# An antibody interface on the molybdopterin synthase sulfur carrier subunit

One loop lysine distinguishes this site on the molybdopterin synthase sulfur carrier subunit: in the starting model, it meets acidic side chains from both chains of an antibody Fv. The structures and binding changes described here are computational predictions, not experimental observations.

Target sequence: MHVVVKLFAQYREGRFKVEERNYAIGTTAQMVIDLLELESVSPLGVLMVNNKHVEPSYCLQEGDVIALFPKVGGG

Starting Fv: VH: EVQLVQSGGGLVQPGRSLRLSCTASGFTSSNDAYSWVRQAPGKGLEWVGFIVSKTNGGTTEYAASVKGRFTISRDDSKSIAYLQMNSLKTEDTAVYYCTRDEKGLDYWGQGTLVTVSS VL: DVVMTQSPLSLPVTPGEPASISCRSSQSFVYSYGYSELDWYLQKPGQSPQLLIYLVSERVSGVPDRFSGSGSGTDFTLKISRVEAEDVGVYYCMQETLSSIITFGPGTKVDIK

Structure prediction before any mutation:
Amino acid sequence: MHVVVKLFAQYREGRFKVEERNYAIGTTAQMVIDLLELESVSPLGVLMVNNKHVEPSYCLQEGDVIALFPKVGGG
Amino acid sequence: EVQLVQSGGGLVQPGRSLRLSCTASGFTSSNDAYSWVRQAPGKGLEWVGFIVSKTNGGTTEYAASVKGRFTISRDDSKSIAYLQMNSLKTEDTAVYYCTRDEKGLDYWGQGTLVTVSS
Amino acid sequence: DVVMTQSPLSLPVTPGEPASISCRSSQSFVYSYGYSELDWYLQKPGQSPQLLIYLVSERVSGVPDRFSGSGSGTDFTLKISRVEAEDVGVYYCMQETLSSIITFGPGTKVDIK
């Protein structure tokens, strides 16, 4: 299952700006957050898929674009 | 320390082509993105486009004003980013900056002047 | 496409006084928490631009704490609590969209009066 992952602000440090990733069918948005270890950097602020806010339990679909922002004022 | 050193500017006639170069040092090139930003004389900043590292898929995006005419590329073995500008117009006259594109545009080159005039 | 506006476009200041620059985006990323990817840049006379603030309010290392950013939705503000002579230049806000398009505001020229 192919997904485009977009990171913002300090989530990009040592990672990437935009990356195409291949995830197993059944992968949720929370699993992506965990795999990238984002919350060890800063608390999550915004989670969006295809320009719409979703819950962390959202199950990713083929061709989805997930965008992940750290919490404003976390620093 | 990240440094960006630019070259390749000059005077060209409309309809012609020019390639700008941006040499980076201090990047971990496999993970870093470059953006290009331009500034027409006496005007503000206008984003041109970006490229991500080849390891991350080599994805590019462009501003509408240049899409189809400009191409961003990179050679990660040399730590160089390129801006290929084709079908140049007088409104493309500007100082062109390359930048590191990460938590923002956090490192900027010195700028390269491109003048498109008959 | 996002359109960014700034107010004022020209800001004469007296050293030691506060200054405030507004930035407005035609498009918001606002959800329950009001987050946006918005940066502030300073271009001093004759220099390349430099990043001051990213993600609305995060100061880059080495930027003095007299600079602060705030805002949410479509409305953002850069404040300088006490302007110094070295703060002269043009200030740009910038927004990066979810489609990875970057748009700058028109700039605010800060000068000593």

Numbering runs sequentially along each chain. The target's lysine, Lys17, and nearby Arg12 form salt bridges with heavy-chain Asp101 and light-chain Glu96. The light chain also covers a nonpolar surface including target Phe8, Phe69 and Val72. Each round modifies the template, the best design so far, and is judged against it.

## The charged centre and its surroundings

Round 1 combines heavy-chain T59N and K103L with light-chain I102L, and the modelled interaction gets weaker. Leucine cannot keep the salt bridge from heavy-chain Lys103 to target Glu13, and heavy-chain Asp101 loses its bridge to Arg12. Asn59's new contact with target Val18 apparently does not compensate.

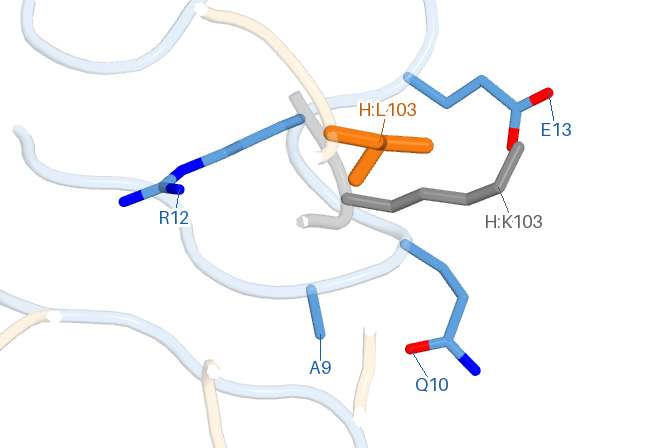
Heavy-chain K103L near target Arg12 and Glu13, with the old side chain gray, the new one orange and target residues blue. These views use one predicted model apiece and draw its polar contacts as dashes; the description keeps to bonds found in a majority of the models.

With heavy-chain F50D and light-chain E37V and E96W in round 2, predicted binding is far weaker. No reliable pose emerges. Tryptophan removes the charge that paired Glu96 with target Arg12 and Lys17, a plausible cause, although Phe50's ring against Lys17 disappears too.

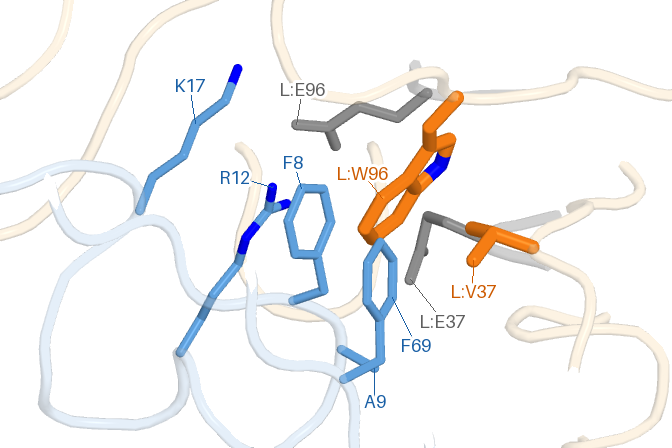
Light-chain E96W and E37V with target Phe8, Arg12 and Lys17.

Light-chain Y31M, Y33E and Y54D, in round 3, weaken the modelled interaction. Tyr31 and Tyr54 rest on target Met48 and Ala9 respectively, while Tyr33 grazes Gly45. None of their replacements holds a steady contact, suggesting that these surfaces suit rings better than flexible or acidic groups.

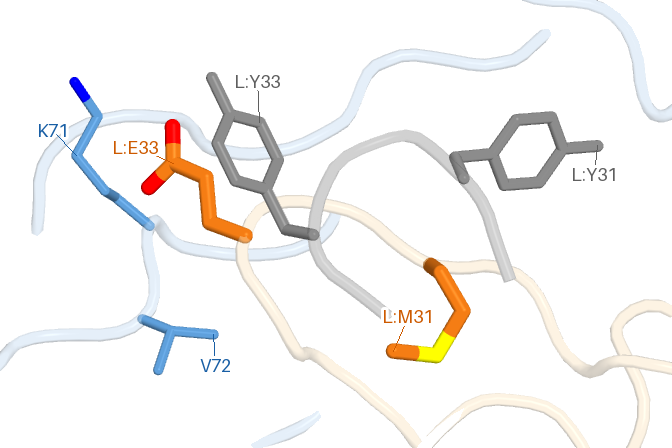
Light-chain Y31M and Y33E near target Lys71 and Val72, with the old binder laid onto the new pose.

Round 4 brings heavy-chain F50M and light-chain Y33K and Y35R, and the computed interaction is much weaker. The complex cannot be placed confidently. Tyr35 lies against target Val46, Lys71 and Val72 in the template, where arginine would probably bring an unwelcome charge.

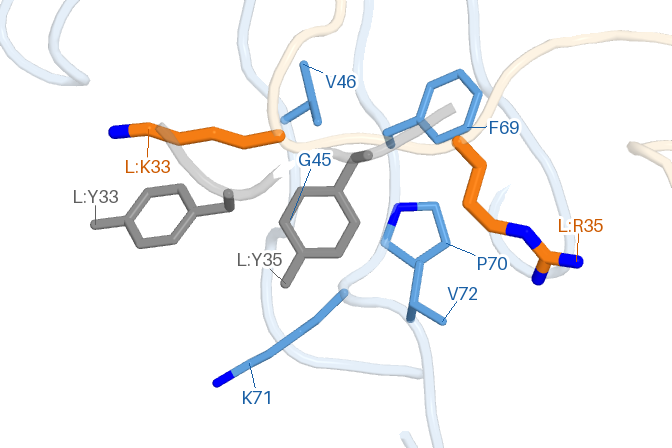
Light-chain Y35R and Y33K with target Val46, Lys71 and Val72.

Heavy-chain N56D and D101E join light-chain T97P in round 5. Modelled binding weakens greatly, leaving no dependable pose. Glu101 keeps the charge, but its extra length may misplace it between target Arg12 and Lys17. Proline could also distort CDR-L3, and Asp56 would approach the like-charged target Glu19.

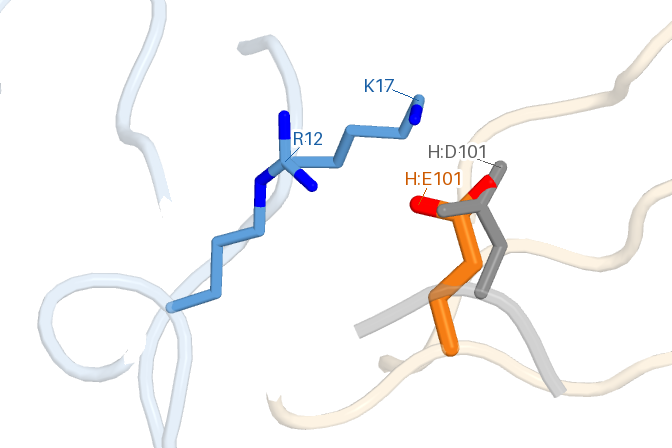
Heavy-chain D101E with target Arg12 and Lys17, with the variant laid onto the earlier pose.

## The light-chain loops

In round 6, heavy-chain E102D and light-chain Y35F and S100L make the modelled interaction much stronger. Leu100 trades serine's hydrogen bond to target Lys6 for packing against Lys6, Phe8 and Val18. Phe35 retains target Val46 and Val72, and Asp102 preserves the backbone hydrogen bond to Arg12. Added nonpolar burial is a likely explanation, though no substitution is isolated. This design becomes the template.

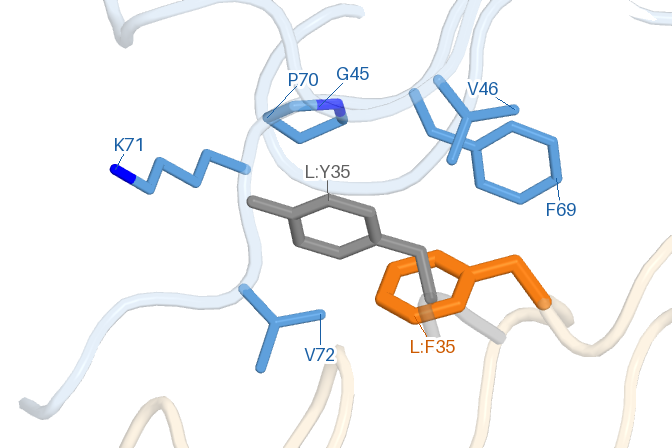
Light-chain Y35F with target Val46, Phe69 and Val72.

Round 7 introduces light-chain S32E, Y54V and L55F, and predicted binding falls sharply. Val54 loses the tyrosine's contact, now with target Gln10. Phe55 touches target Ala9 and Gln10 but abandons Pro70 and Val72, as though too bulky for leucine's niche. Position 32 makes no steady contact either way.

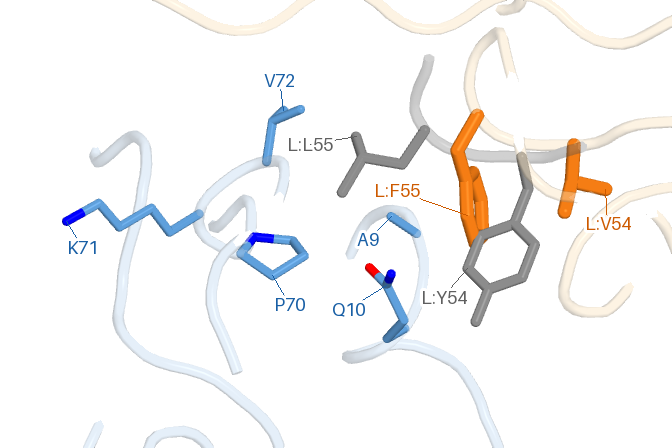
Light-chain L55F and Y54V with target Ala9, Gln10, Pro70 and Val72.

Light-chain Y31I, S36E and Y54F give a weaker modelled interaction in round 8. Phe54 still meets target Gln10, whereas Ile31 gives up slight contacts with Met48 and Asn51, and Glu36 only brushes Val72. Heavy-chain Asn31 also leaves target Arg15. These small changes do not clearly explain the result.

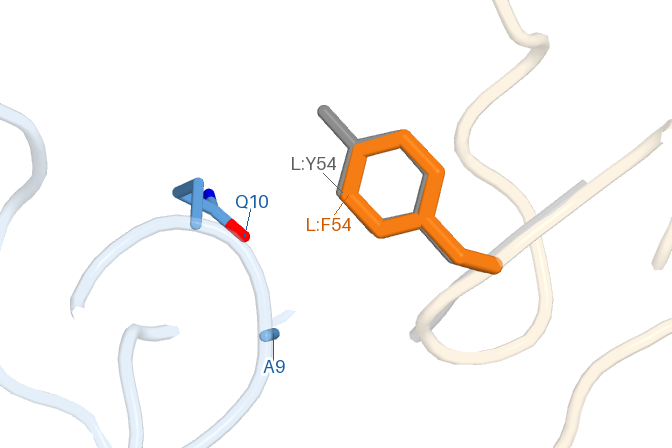
Light-chain Y54F beside target Ala9 and Gln10.

For round 9, heavy-chain T55G accompanies light-chain Y54I and L55Y, and computed binding is far weaker. Tyr55 gains a hydrogen bond to target Glu13 but, like phenylalanine, leaves Pro70 and Val72. Ile54 misses target Gln10, and heavy-chain Asp102 releases Arg12. The new bond seems a poor exchange for these contacts.

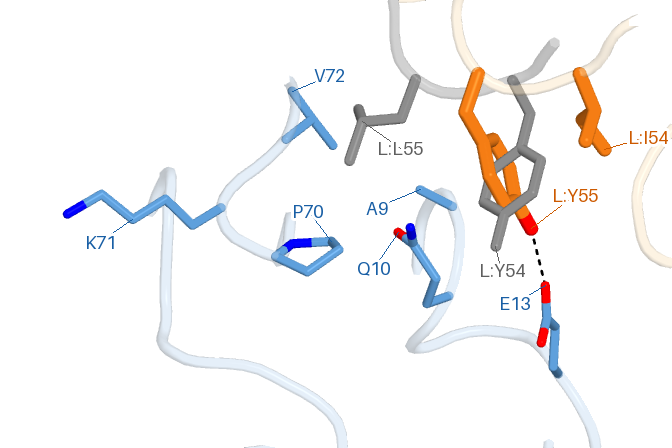
Light-chain L55Y and Y54I with target Gln10, Glu13, Pro70 and Val72.

Round 10 pairs heavy-chain N31L with light-chain Y33R and L55Q, greatly weakening the modelled interaction. The pose is uncertain, but glutamine would put a polar group into leucine's nonpolar niche, and arginine replaces a ring that now rests on target Met48 and His53.

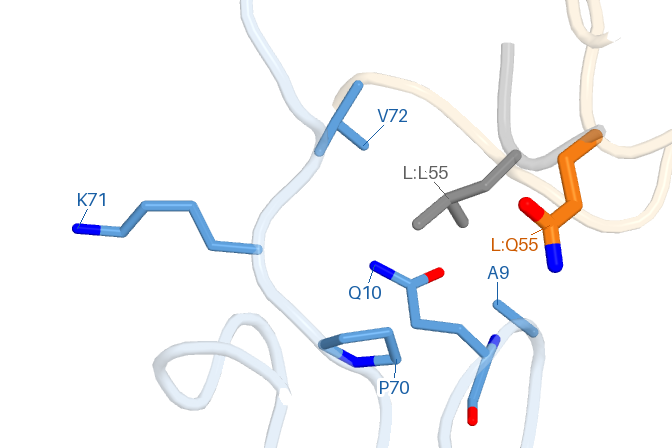
Light-chain L55Q with target Ala9, Pro70 and Val72.

## The heavy-chain loops and CDR-L3

Heavy-chain T55A and D101E with light-chain Y33K leave predicted binding much weaker in round 11. No trustworthy pose results. Thr55 hardly touches target Glu19, so suspicion falls on the lengthened acid or the lost ring, each of which has accompanied this outcome before.

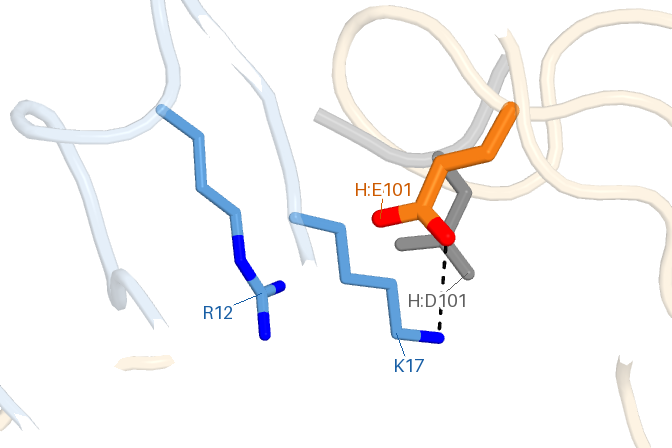
Heavy-chain D101E with target Arg12 and Lys17.

In round 12, heavy-chain F50K and N56D and light-chain Y33H weaken the computed interaction markedly. The binder finds no convincing placement. Lys50 would face target Lys17, and Asp56 target Glu19, so repulsion is plausible. Yet neutral methionine at position 50 also accompanied a lost pose, hinting that the ring itself matters.

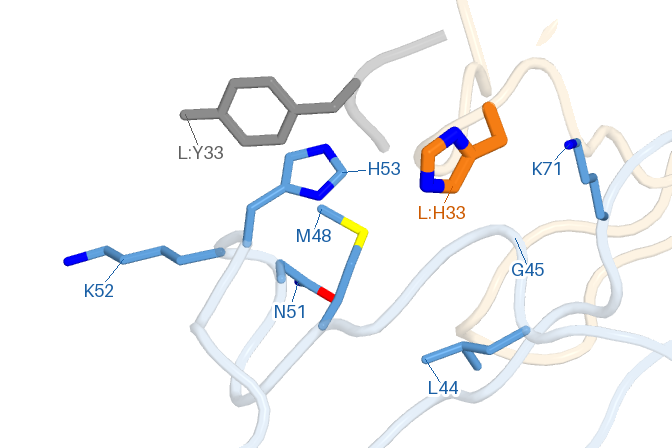
Light-chain Y33H with target Met48 and His53, with the variant laid onto the earlier pose.

Round 13 makes heavy-chain N56P and K103G and light-chain Y31V, and the modelled interaction gets far weaker. Glycine forfeits the salt bridge to target Glu13, Pro56 leaves Glu19, and Val31 has no steady partner. The pose shifts and heavy-chain Asp102 loses target Arg12, suggesting that CDR-H3 is less well anchored.

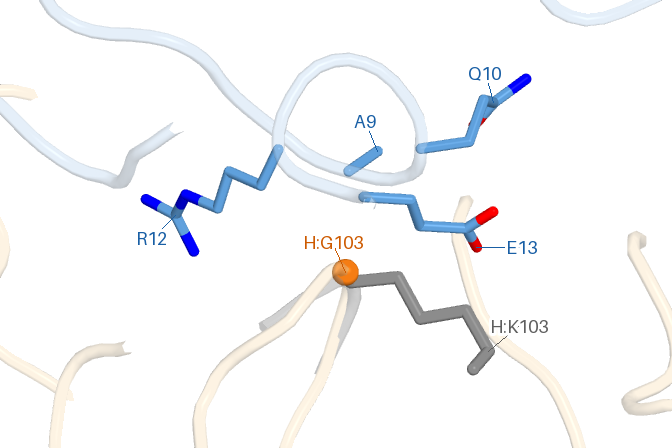
Heavy-chain K103G with target Ala9, Arg12 and Glu13.

With heavy-chain K103R and light-chain E37T and L98V, round 14 gives a stronger modelled interaction. Arginine maintains the bridge to target Glu13. Thr37 exchanges a hydrogen bond to the target's Ala9 backbone for packing on Phe8 and Phe69. Val98 keeps Phe69 and the backbone hydrogen bond to Lys6, while shedding Phe8, Met48 and Asn51. Removing a charge beside the aromatic surface may help, though the credit cannot be divided. These substitutions enter the template.

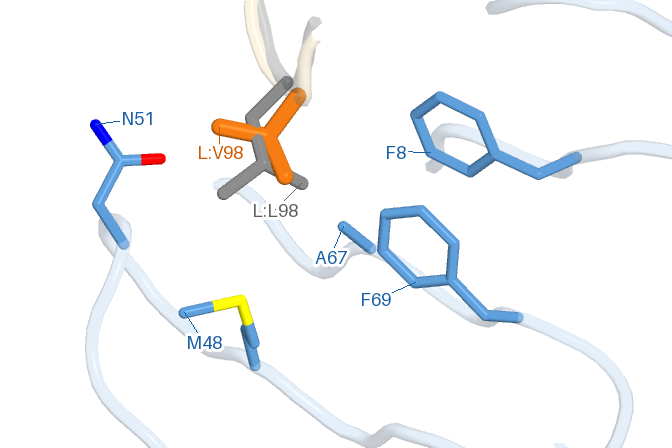
Light-chain L98V with target Phe8, Met48, Asn51 and Phe69.

Round 15 applies heavy-chain D102S and light-chain S99N and L100S, and predicted binding weakens. Ser102 keeps the backbone bond to target Arg12 and removes a like charge near Glu13, while Asn99 gains a hydrogen bond to Asn51. Ser100, however, regains its bond to target Lys6 at the expense of leucine's broad packing, which probably outweighs these gains.

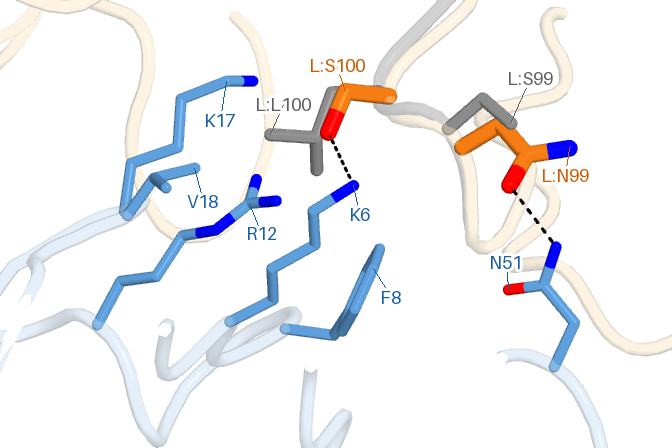
Light-chain L100S and S99N with target Lys6, Phe8, Val18 and Asn51.

## The interface as a whole

The best design comes from round 14, carrying heavy-chain E102D and K103R and light-chain Y35F, E37T, L98V and S100L. Its interface is confidently modelled, and its predicted binding is far stronger than at the start.

Final Fv: VH: EVQLVQSGGGLVQPGRSLRLSCTASGFTSSNDAYSWVRQAPGKGLEWVGFIVSKTNGGTTEYAASVKGRFTISRDDSKSIAYLQMNSLKTEDTAVYYCTRDDRGLDYWGQGTLVTVSS VL: DVVMTQSPLSLPVTPGEPASISCRSSQSFVYSYGFSTLDWYLQKPGQSPQLLIYLVSERVSGVPDRFSGSGSGTDFTLKISRVEAEDVGVYYCMQETVSLIITFGPGTKVDIK

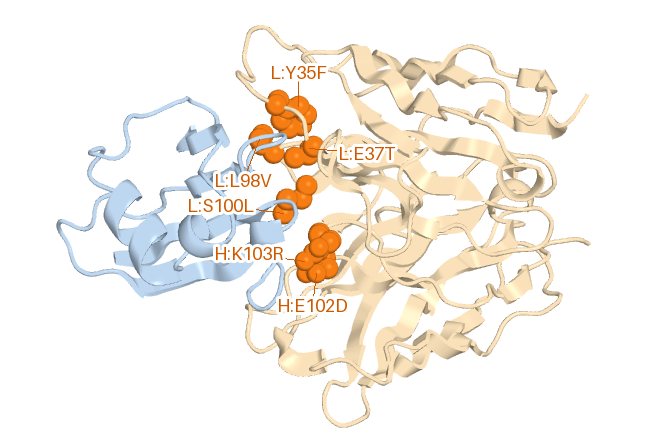
The final complex, with the target pale blue, the binder pale orange and side chains that differ from the start as orange spheres.

The predictions favor a charged centre with nonpolar packing around it, although every preference is inferred from grouped substitutions. Target Arg12 and Lys17 are best met by heavy-chain Asp101 and light-chain Glu96, with heavy-chain Phe50 against Lys17. Target Glu13 calls for a positive side chain at heavy-chain 103.

On the light chain, the models favor leucine at 100 against target Phe8 and Val18, leucine at 55 against Pro70 and Val72, and uncharged Phe35, Thr37 and Val98 around Phe69, with the tyrosines at 31, 33 and 54 retained. They disfavor lengthening heavy-chain Asp101, placing an acid at heavy-chain 56, putting bulky or polar groups at light-chain 55, and trading nonpolar packing for an isolated hydrogen bond.